The site on this YCII-related domain-containing protein from the Asgard group poses a problem of mixed chemistry. Aromatic and aliphatic side chains lie among glutamates and arginines, spread over a helix and the neighbouring loops and strands. A binder has to cover the oily groups while leaving the charged ones either water or a partner.

The target sequence is METQSFVIMLRPANDYGTEGTEEKVSEHFKYLQSLLKDGTLTMAGRFSEVLIGLTMIEAKSREAALEIMRNDPAVKSGIFHAELYPWRIALKAE

The starting design, a minibinder of 72 residues, is MKEFLKLSREEQKEYVRRLVEEGDSDSYKFLFQLDAHVLKNGVPEEWREFVESELRKLAEKLGRDDEIYFFL

Folding the sequences together gives this model.
Amino acid sequence: METQSFVIMLRPANDYGTEGTEEKVSEHFKYLQSLLKDGTLTMAGRFSEVLIGLTMIEAKSREAALEIMRNDPAVKSGIFHAELYPWRIALKAE
Amino acid sequence: MKEFLKLSREEQKEYVRRLVEEGDSDSYKFLFQLDAHVLKNGVPEEWREFVESELRKLAEKLGRDDEIYFFL
């Protein structure tokens, strides 16, 4: 089955960092780990100097990628704002 | 947090180091909240880097070091 490459950009919402959000971030990380295990997530990280996260995924369609994005516990709880962008990988190290 | 923010920078550093020494869940919750506060506000880069570094140390002690790369 062929897949397409997408980038999900994550930014903290206003309530990020309030009491209890550390657990939502933990749930978020576990969600990404599950996506990594099943091959959906290829790479994820945060910019060192700004609060923007990037998660790189493979999905069958934009709709599938949006579903993956919206199922993220951090997106569902509203502690992260998320945007989805299809992208074309030009170079990648082995 | 309000009382912590009234401390001098040197007192704040010592407080944070003690949180890492204590190494429990409550210390992690506080240091996580402090890290978020620092990232939301305009603080000297050295202070931001110190807080992040100490949060990483505490996360490692608690076996939550993977969670420190939370932002994705």

All structures and binding outcomes described here are computed, and none is measured. Each trial makes one or two replacements in the baseline, the best design so far, and is compared with it.

In trial 1, if we introduce Phe32Pro+Asp66Ala, we see looser predicted binding. In the baseline, Phe32 of binder helix 3 rests against target Tyr16, Thr21, Glu22 and Val25, while Asp66 of helix 5 meets target Phe29. The variant cannot be placed reliably. Proline removes the aromatic ring and probably distorts the helix, although either replacement could contribute.

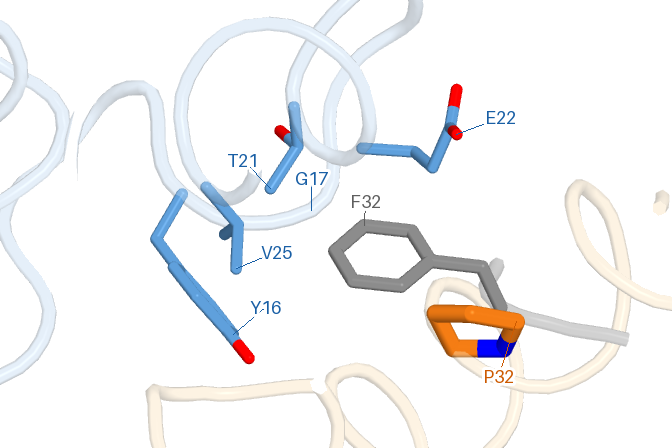
Phe32Pro, with the old side chain gray, the new one orange, and target residues including Tyr16, Glu22 and Val25 blue. Only one of the repeated predictions is pictured each time, with dashes for its possible hydrogen bonds; the text follows the consensus of the predictions, so the two can differ.

In trial 2, the binder with Asp66Phe+Leu72Thr is predicted to match the baseline. Phe66 keeps the contact with target Phe29. At the binder's tail, Leu72 only grazes target Leu10, His28 and Gly53, whereas Thr72 makes a backbone hydrogen bond to target Arg46. Binder Glu45 also stops crowding the like charge of target Glu49. These changes bring no net benefit, and neither replacement is kept.

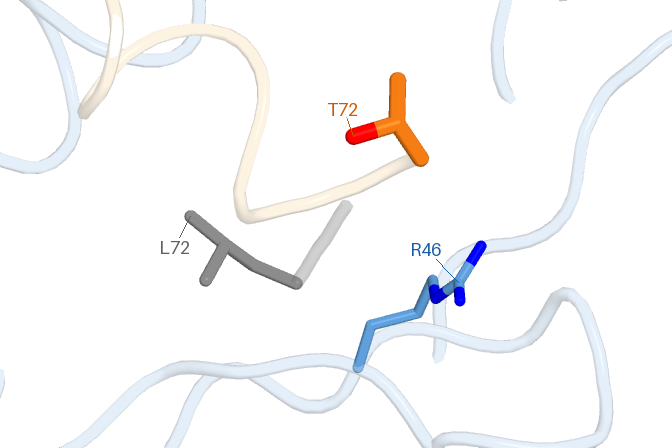
Leu72Thr beside target Arg46, with the old binder laid onto the new pose.

Trial 3 tests Leu39Gln on the target: a probable wash. Leu39 of binder helix 3 lies against target Leu51, while glutamine finds no lasting partner, and the Glu45 charge pairing again disappears. The hydrophobic contact seems to count for little, but the baseline stays.

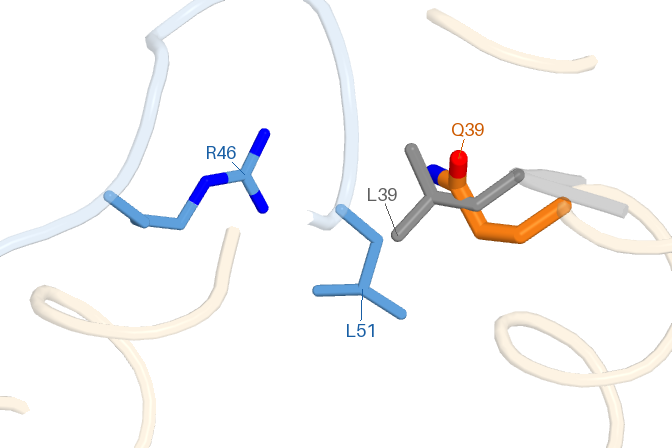
Leu39Gln with target Arg46 and Leu51.

In trial 4, the prediction for Phe71Val is affinity-neutral. Phe71, in the binder's terminal loop, only brushes target Arg46, whereas valine settles against target Phe29 and Leu32. The new hydrophobic contacts yield no evident advantage, and phenylalanine remains.

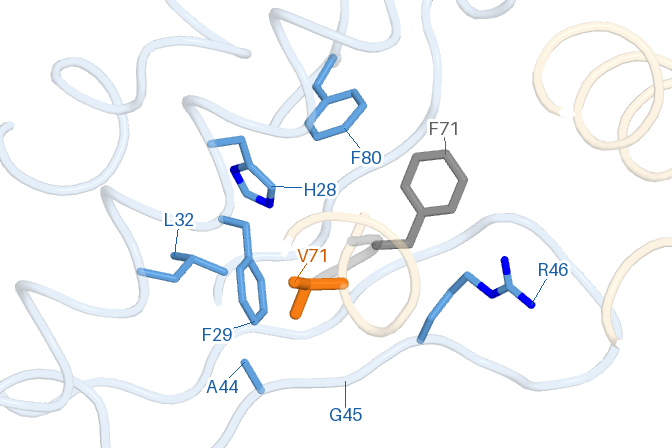
Phe71Val among target residues including Phe29, Leu32 and Arg46.

In trial 5, the sequence containing Gln33Leu is predicted to bind more loosely. Gln33 of binder helix 3 lightly touches target Gly17 and Glu19, and the variant has no dependable bound structure. An amide may suit this polar loop better than a hydrocarbon, though such faint contacts hardly explain the loss.

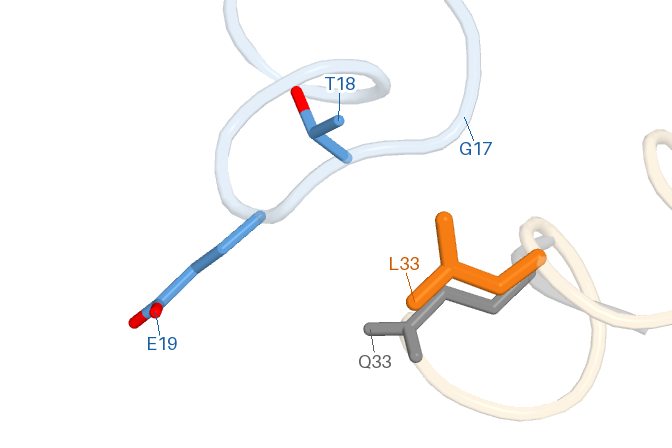
Gln33Leu with target Gly17, Thr18 and Glu19.

In trial 6, introducing Asp66Glu gives tighter computed binding. Both side chains lie against target Phe29, but glutamate's extra methylene may let it rest on the ring while holding its charge farther out. Elsewhere, binder Phe70 gains contact with target His28, and binder Glu45 is no longer close to target Glu49. That relief also accompanies two neutral trials, so it is unlikely to be the whole reason. Glu66 enters the baseline.

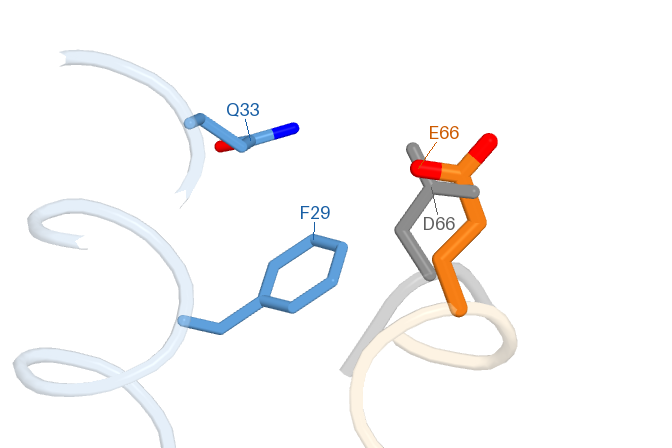
Asp66Glu with target Phe29 and Gln33.

In trial 7, the binder with Lys29Glu+Glu67Asn is predicted to underperform the baseline by far. Binder Lys29 lies against target Glu22, while binder Glu67 hydrogen-bonds to target Ser26 and touches target Phe29. No convincing complex emerges for the variant. A carboxylate at 29 probably repels Glu22, and the shorter asparagine may fail to reach Ser26, but the two effects are not separated.

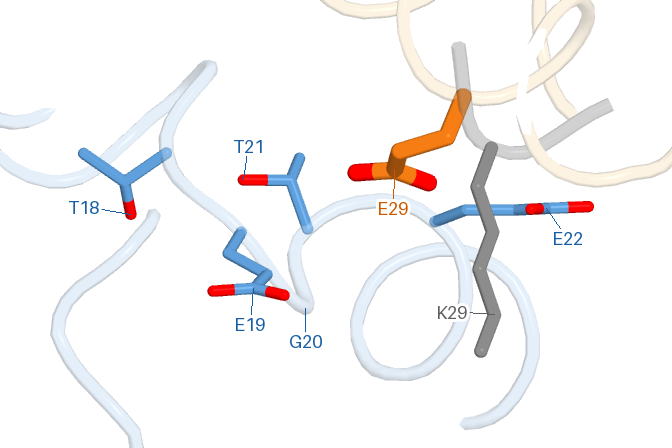
Lys29Glu with the target stretch from Thr18 to Glu22.

Trial 8 tests Ser25Glu+Tyr69Lys on the target: a probable impairment. Ser25 of binder helix 3 has no regular target partner, and Tyr69 of helix 5 only skims target Arg46. The variant's placement is uncertain. Lysine might repel that arginine, but the contacts leave the result largely unexplained.

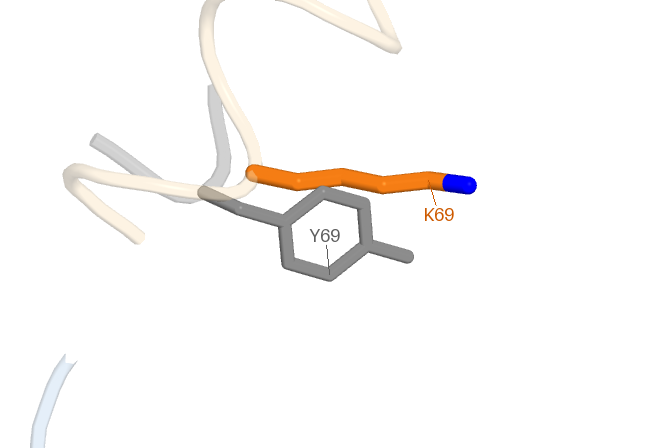
Tyr69Lys, with no target residue near enough to draw.

In trial 9, the prediction for Lys29Asn+Arg64Ser is strongly affinity-reducing. The pair removes the lysine beside target Glu22 and the helix 5 arginine that forms a salt bridge with target Glu23, and no reliable bound arrangement remains. These adjacent carboxylates plausibly favor positive partners, though this trial cannot apportion the loss.

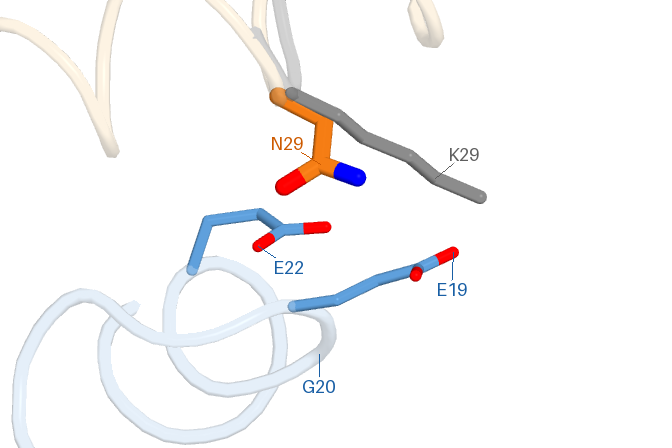
Lys29Asn with target Glu19, Gly20 and Glu22, the variant laid onto the earlier design's pose.

In trial 10, the sequence containing Lys40Ile+Phe71Asn is expected to bind more loosely. In the current baseline, Lys40 of helix 3 hydrogen-bonds to the backbone of target Asn14 and Tyr16. Binder Phe71 now covers target Val25 and makes a backbone hydrogen bond to target Arg46. The variant cannot be positioned with confidence. Isoleucine's side chain donates no hydrogen bonds and asparagine offers little oily surface, so either could be responsible.

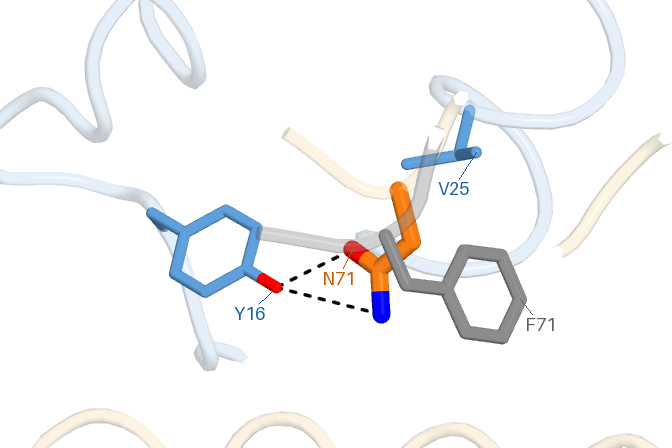
Phe71Asn with target Tyr16 and Val25.

In trial 11, if we introduce Phe71Val into this baseline, predicted binding holds steady. Phenylalanine's contact with target Val25 and its backbone bond to target Arg46 both fade to glancing touches. The contacts do not show why this costs so little, and Phe71 stays.

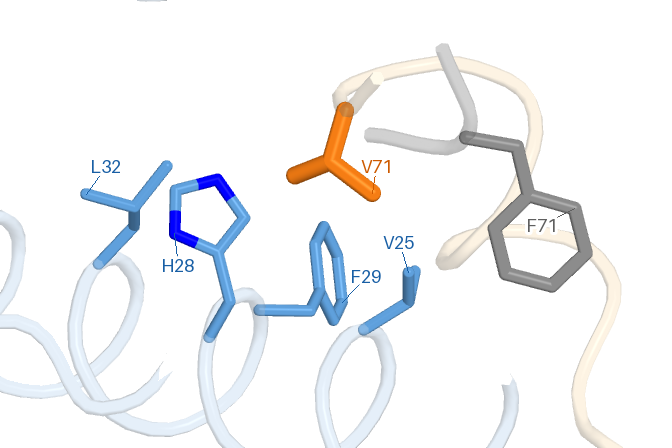
Phe71Val with target Val25, His28, Phe29 and Leu32, the old binder laid onto the new pose.

In trial 12, the binder with Lys29Asn is predicted to fall far below the baseline. Without the lysine against target Glu22, the complex is again unresolved. This replacement alone therefore suffices for a large loss like that in trial 9, leaving the worth of binder Arg64 open. Both substitutes tried at 29 are shorter and lack positive charge, which suggests that reach, charge or both matter.

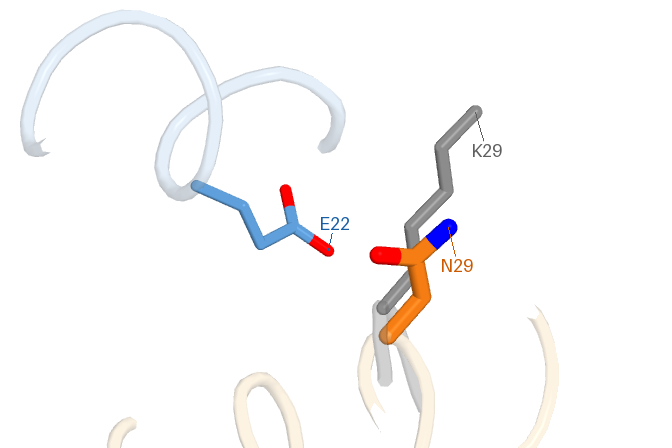
Lys29Asn beside target Glu22.

Trial 13 tests Leu31Met+Ile68Met on the target: a probable improvement, and a large one. Neither position, in binder helices 3 and 5 respectively, holds a steady target contact before or after. Elsewhere, binder Lys29 gains a salt bridge with target Glu22, while binder Lys40 loses its bond to the backbone of target Asn14 and binder Phe70 leaves target Ala44. Flexible methionines may adjust how the helices sit and present their side chains. Neither can be credited alone, and both enter the baseline.

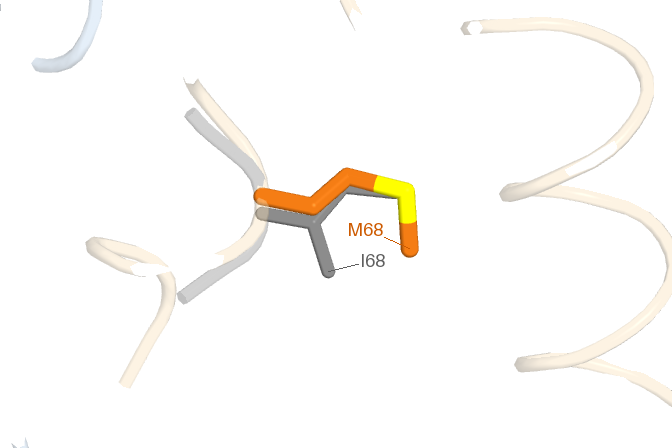
Ile68Met, with no target residue close enough to show.

In trial 14, the prediction for Ala36Val is strongly affinity-reducing. Ala36 of binder helix 3 sits against target Tyr16. Valine meets target Gly17 instead, and binder Gln33 loses its contacts with target Thr18 and Glu19. The space apparently fits a methyl group, and a branched side chain may push the helix off this loop.

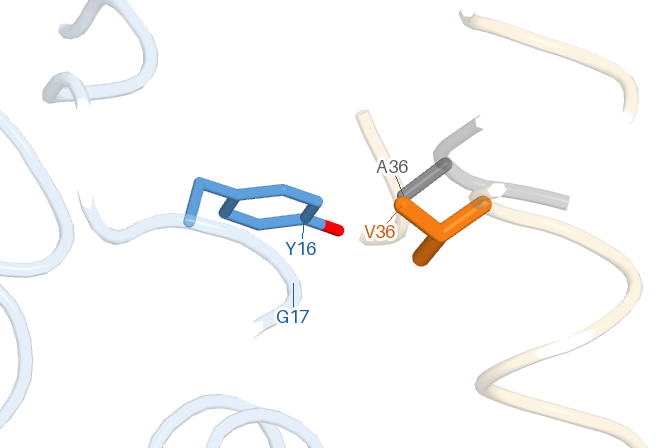
Ala36Val with target Tyr16 and Gly17.

In trial 15, the sequence containing Ala36Tyr+Glu67His is modelled as binding far more loosely. It replaces the methyl against target Tyr16 and the carboxylate bonded to target Ser26, and gives no trustworthy complex. Crowding at 36 would agree with the valine result, while histidine's share remains unknown.

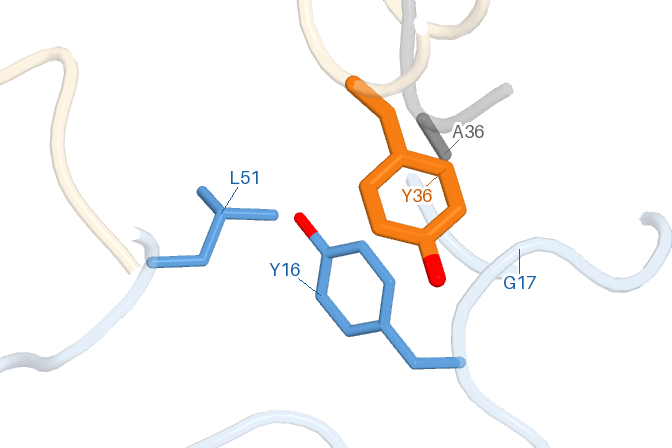
Ala36Tyr with target Tyr16, Gly17 and Leu51.

In trial 16, if we introduce Phe71Val into the baseline carrying both methionines, we see far looser predicted binding. Valine still meets target Val25, but the backbone bond to target Arg46 goes. So do binder Lys29's salt bridge, binder Gln33's contact with target Thr18 and binder Phe70's with target His28. A replacement that is neutral in two earlier backgrounds is costly here, perhaps because the ring now supports the wider arrangement.

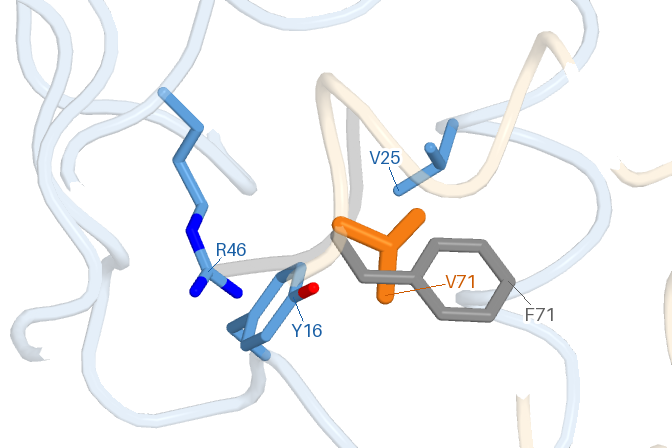
Phe71Val with target Tyr16, Val25 and Arg46.

In trial 17, the binder with Leu39Phe+Phe70Met is predicted to trail the baseline by a wide margin. Phe39 presses against target Leu51, which leucine now only grazes. Binder Phe70 spans target His28, Phe29 and Leu32, whereas methionine reaches only the histidine and phenylalanine. Binder Lys29's salt bridge also disappears, and binder Phe32 and Gln33 lose target Gly17 and Thr18 respectively. Extra bulk at 39 or the missing ring at 70 could each shift the fit.

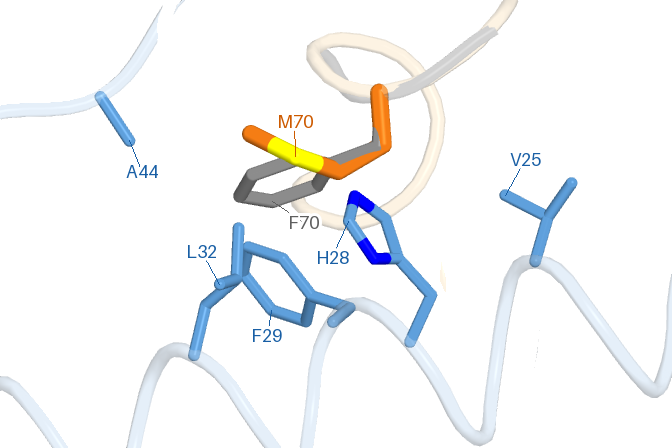
Phe70Met among target residues including His28, Phe29 and Leu32.

Trial 18 tests Lys40Tyr on the target: a probable impairment, and a severe one. Binder Lys40 now makes only faint contact with target Asn14 and Tyr16, yet the variant has no well-defined placement. A rigid ring may crowd the loop, but the old contacts do not account for so large a loss.

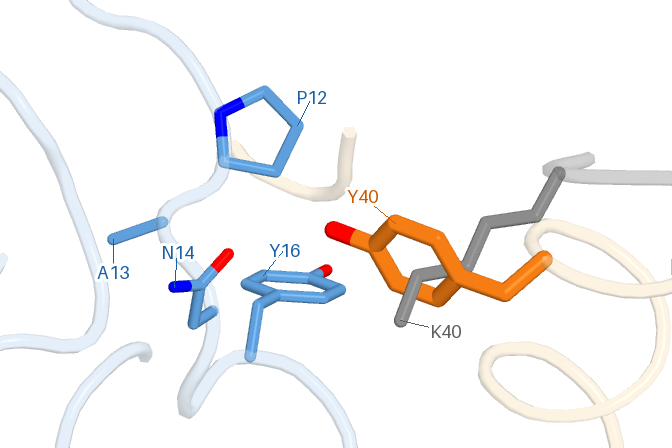
Lys40Tyr with target Pro12, Ala13, Asn14 and Tyr16.

The best design overall carries Leu31Met+Asp66Glu+Ile68Met. It has a confidently modelled interface and is predicted to bind far better than the start.

Its sequence is MKEFLKLSREEQKEYVRRLVEEGDSDSYKFMFQLDAHVLKNGVPEEWREFVESELRKLAEKLGRDEEMYFFL

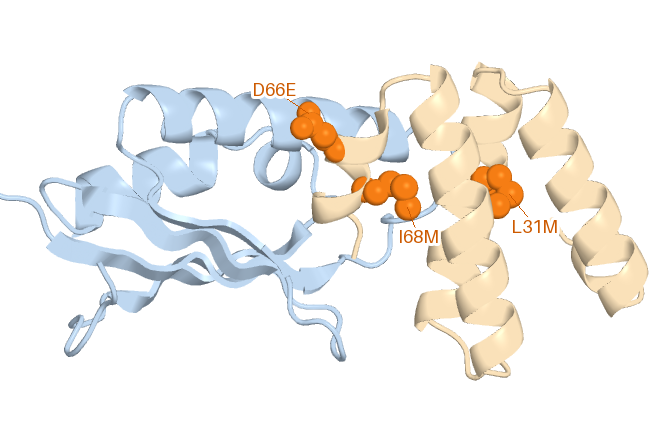
The whole final complex, with the target pale blue, the binder pale orange, and the side chains of Leu31Met+Asp66Glu+Ile68Met as orange spheres.

The predictions favor a binder that covers this target's hydrophobic surface and answers its glutamates with positive charge. In the final model, binder Phe32 covers the patch around target Tyr16 and Val25, binder Phe70 spans target His28, Phe29 and Leu32, and binder Phe71 meets target Val25 while its backbone bonds to target Arg46. Binder Leu72 nestles among target residues including Leu10, Ile52 and Phe80. Single replacements give the clearest support for lysine at binder position 29, facing target Glu22, for a small alanine at 36, and for polar glutamine at 33. They also favor glutamate over aspartate at 66 and, once both methionines are present, phenylalanine over valine at 71.

Binder Arg64, paired with target Glu23, and binder Glu67, bonded to target Ser26, are worth keeping, although the evidence for them, as for binder Phe32 and Phe70, comes from double replacements. The methionines at 31 and 68 are favored together despite making no steady target contact. The predictions argue against removing the positive charge at 29, enlarging 36, and placing leucine at 33 or tyrosine at 40. They also caution against assuming that a replacement tolerated in one baseline stays harmless in the next.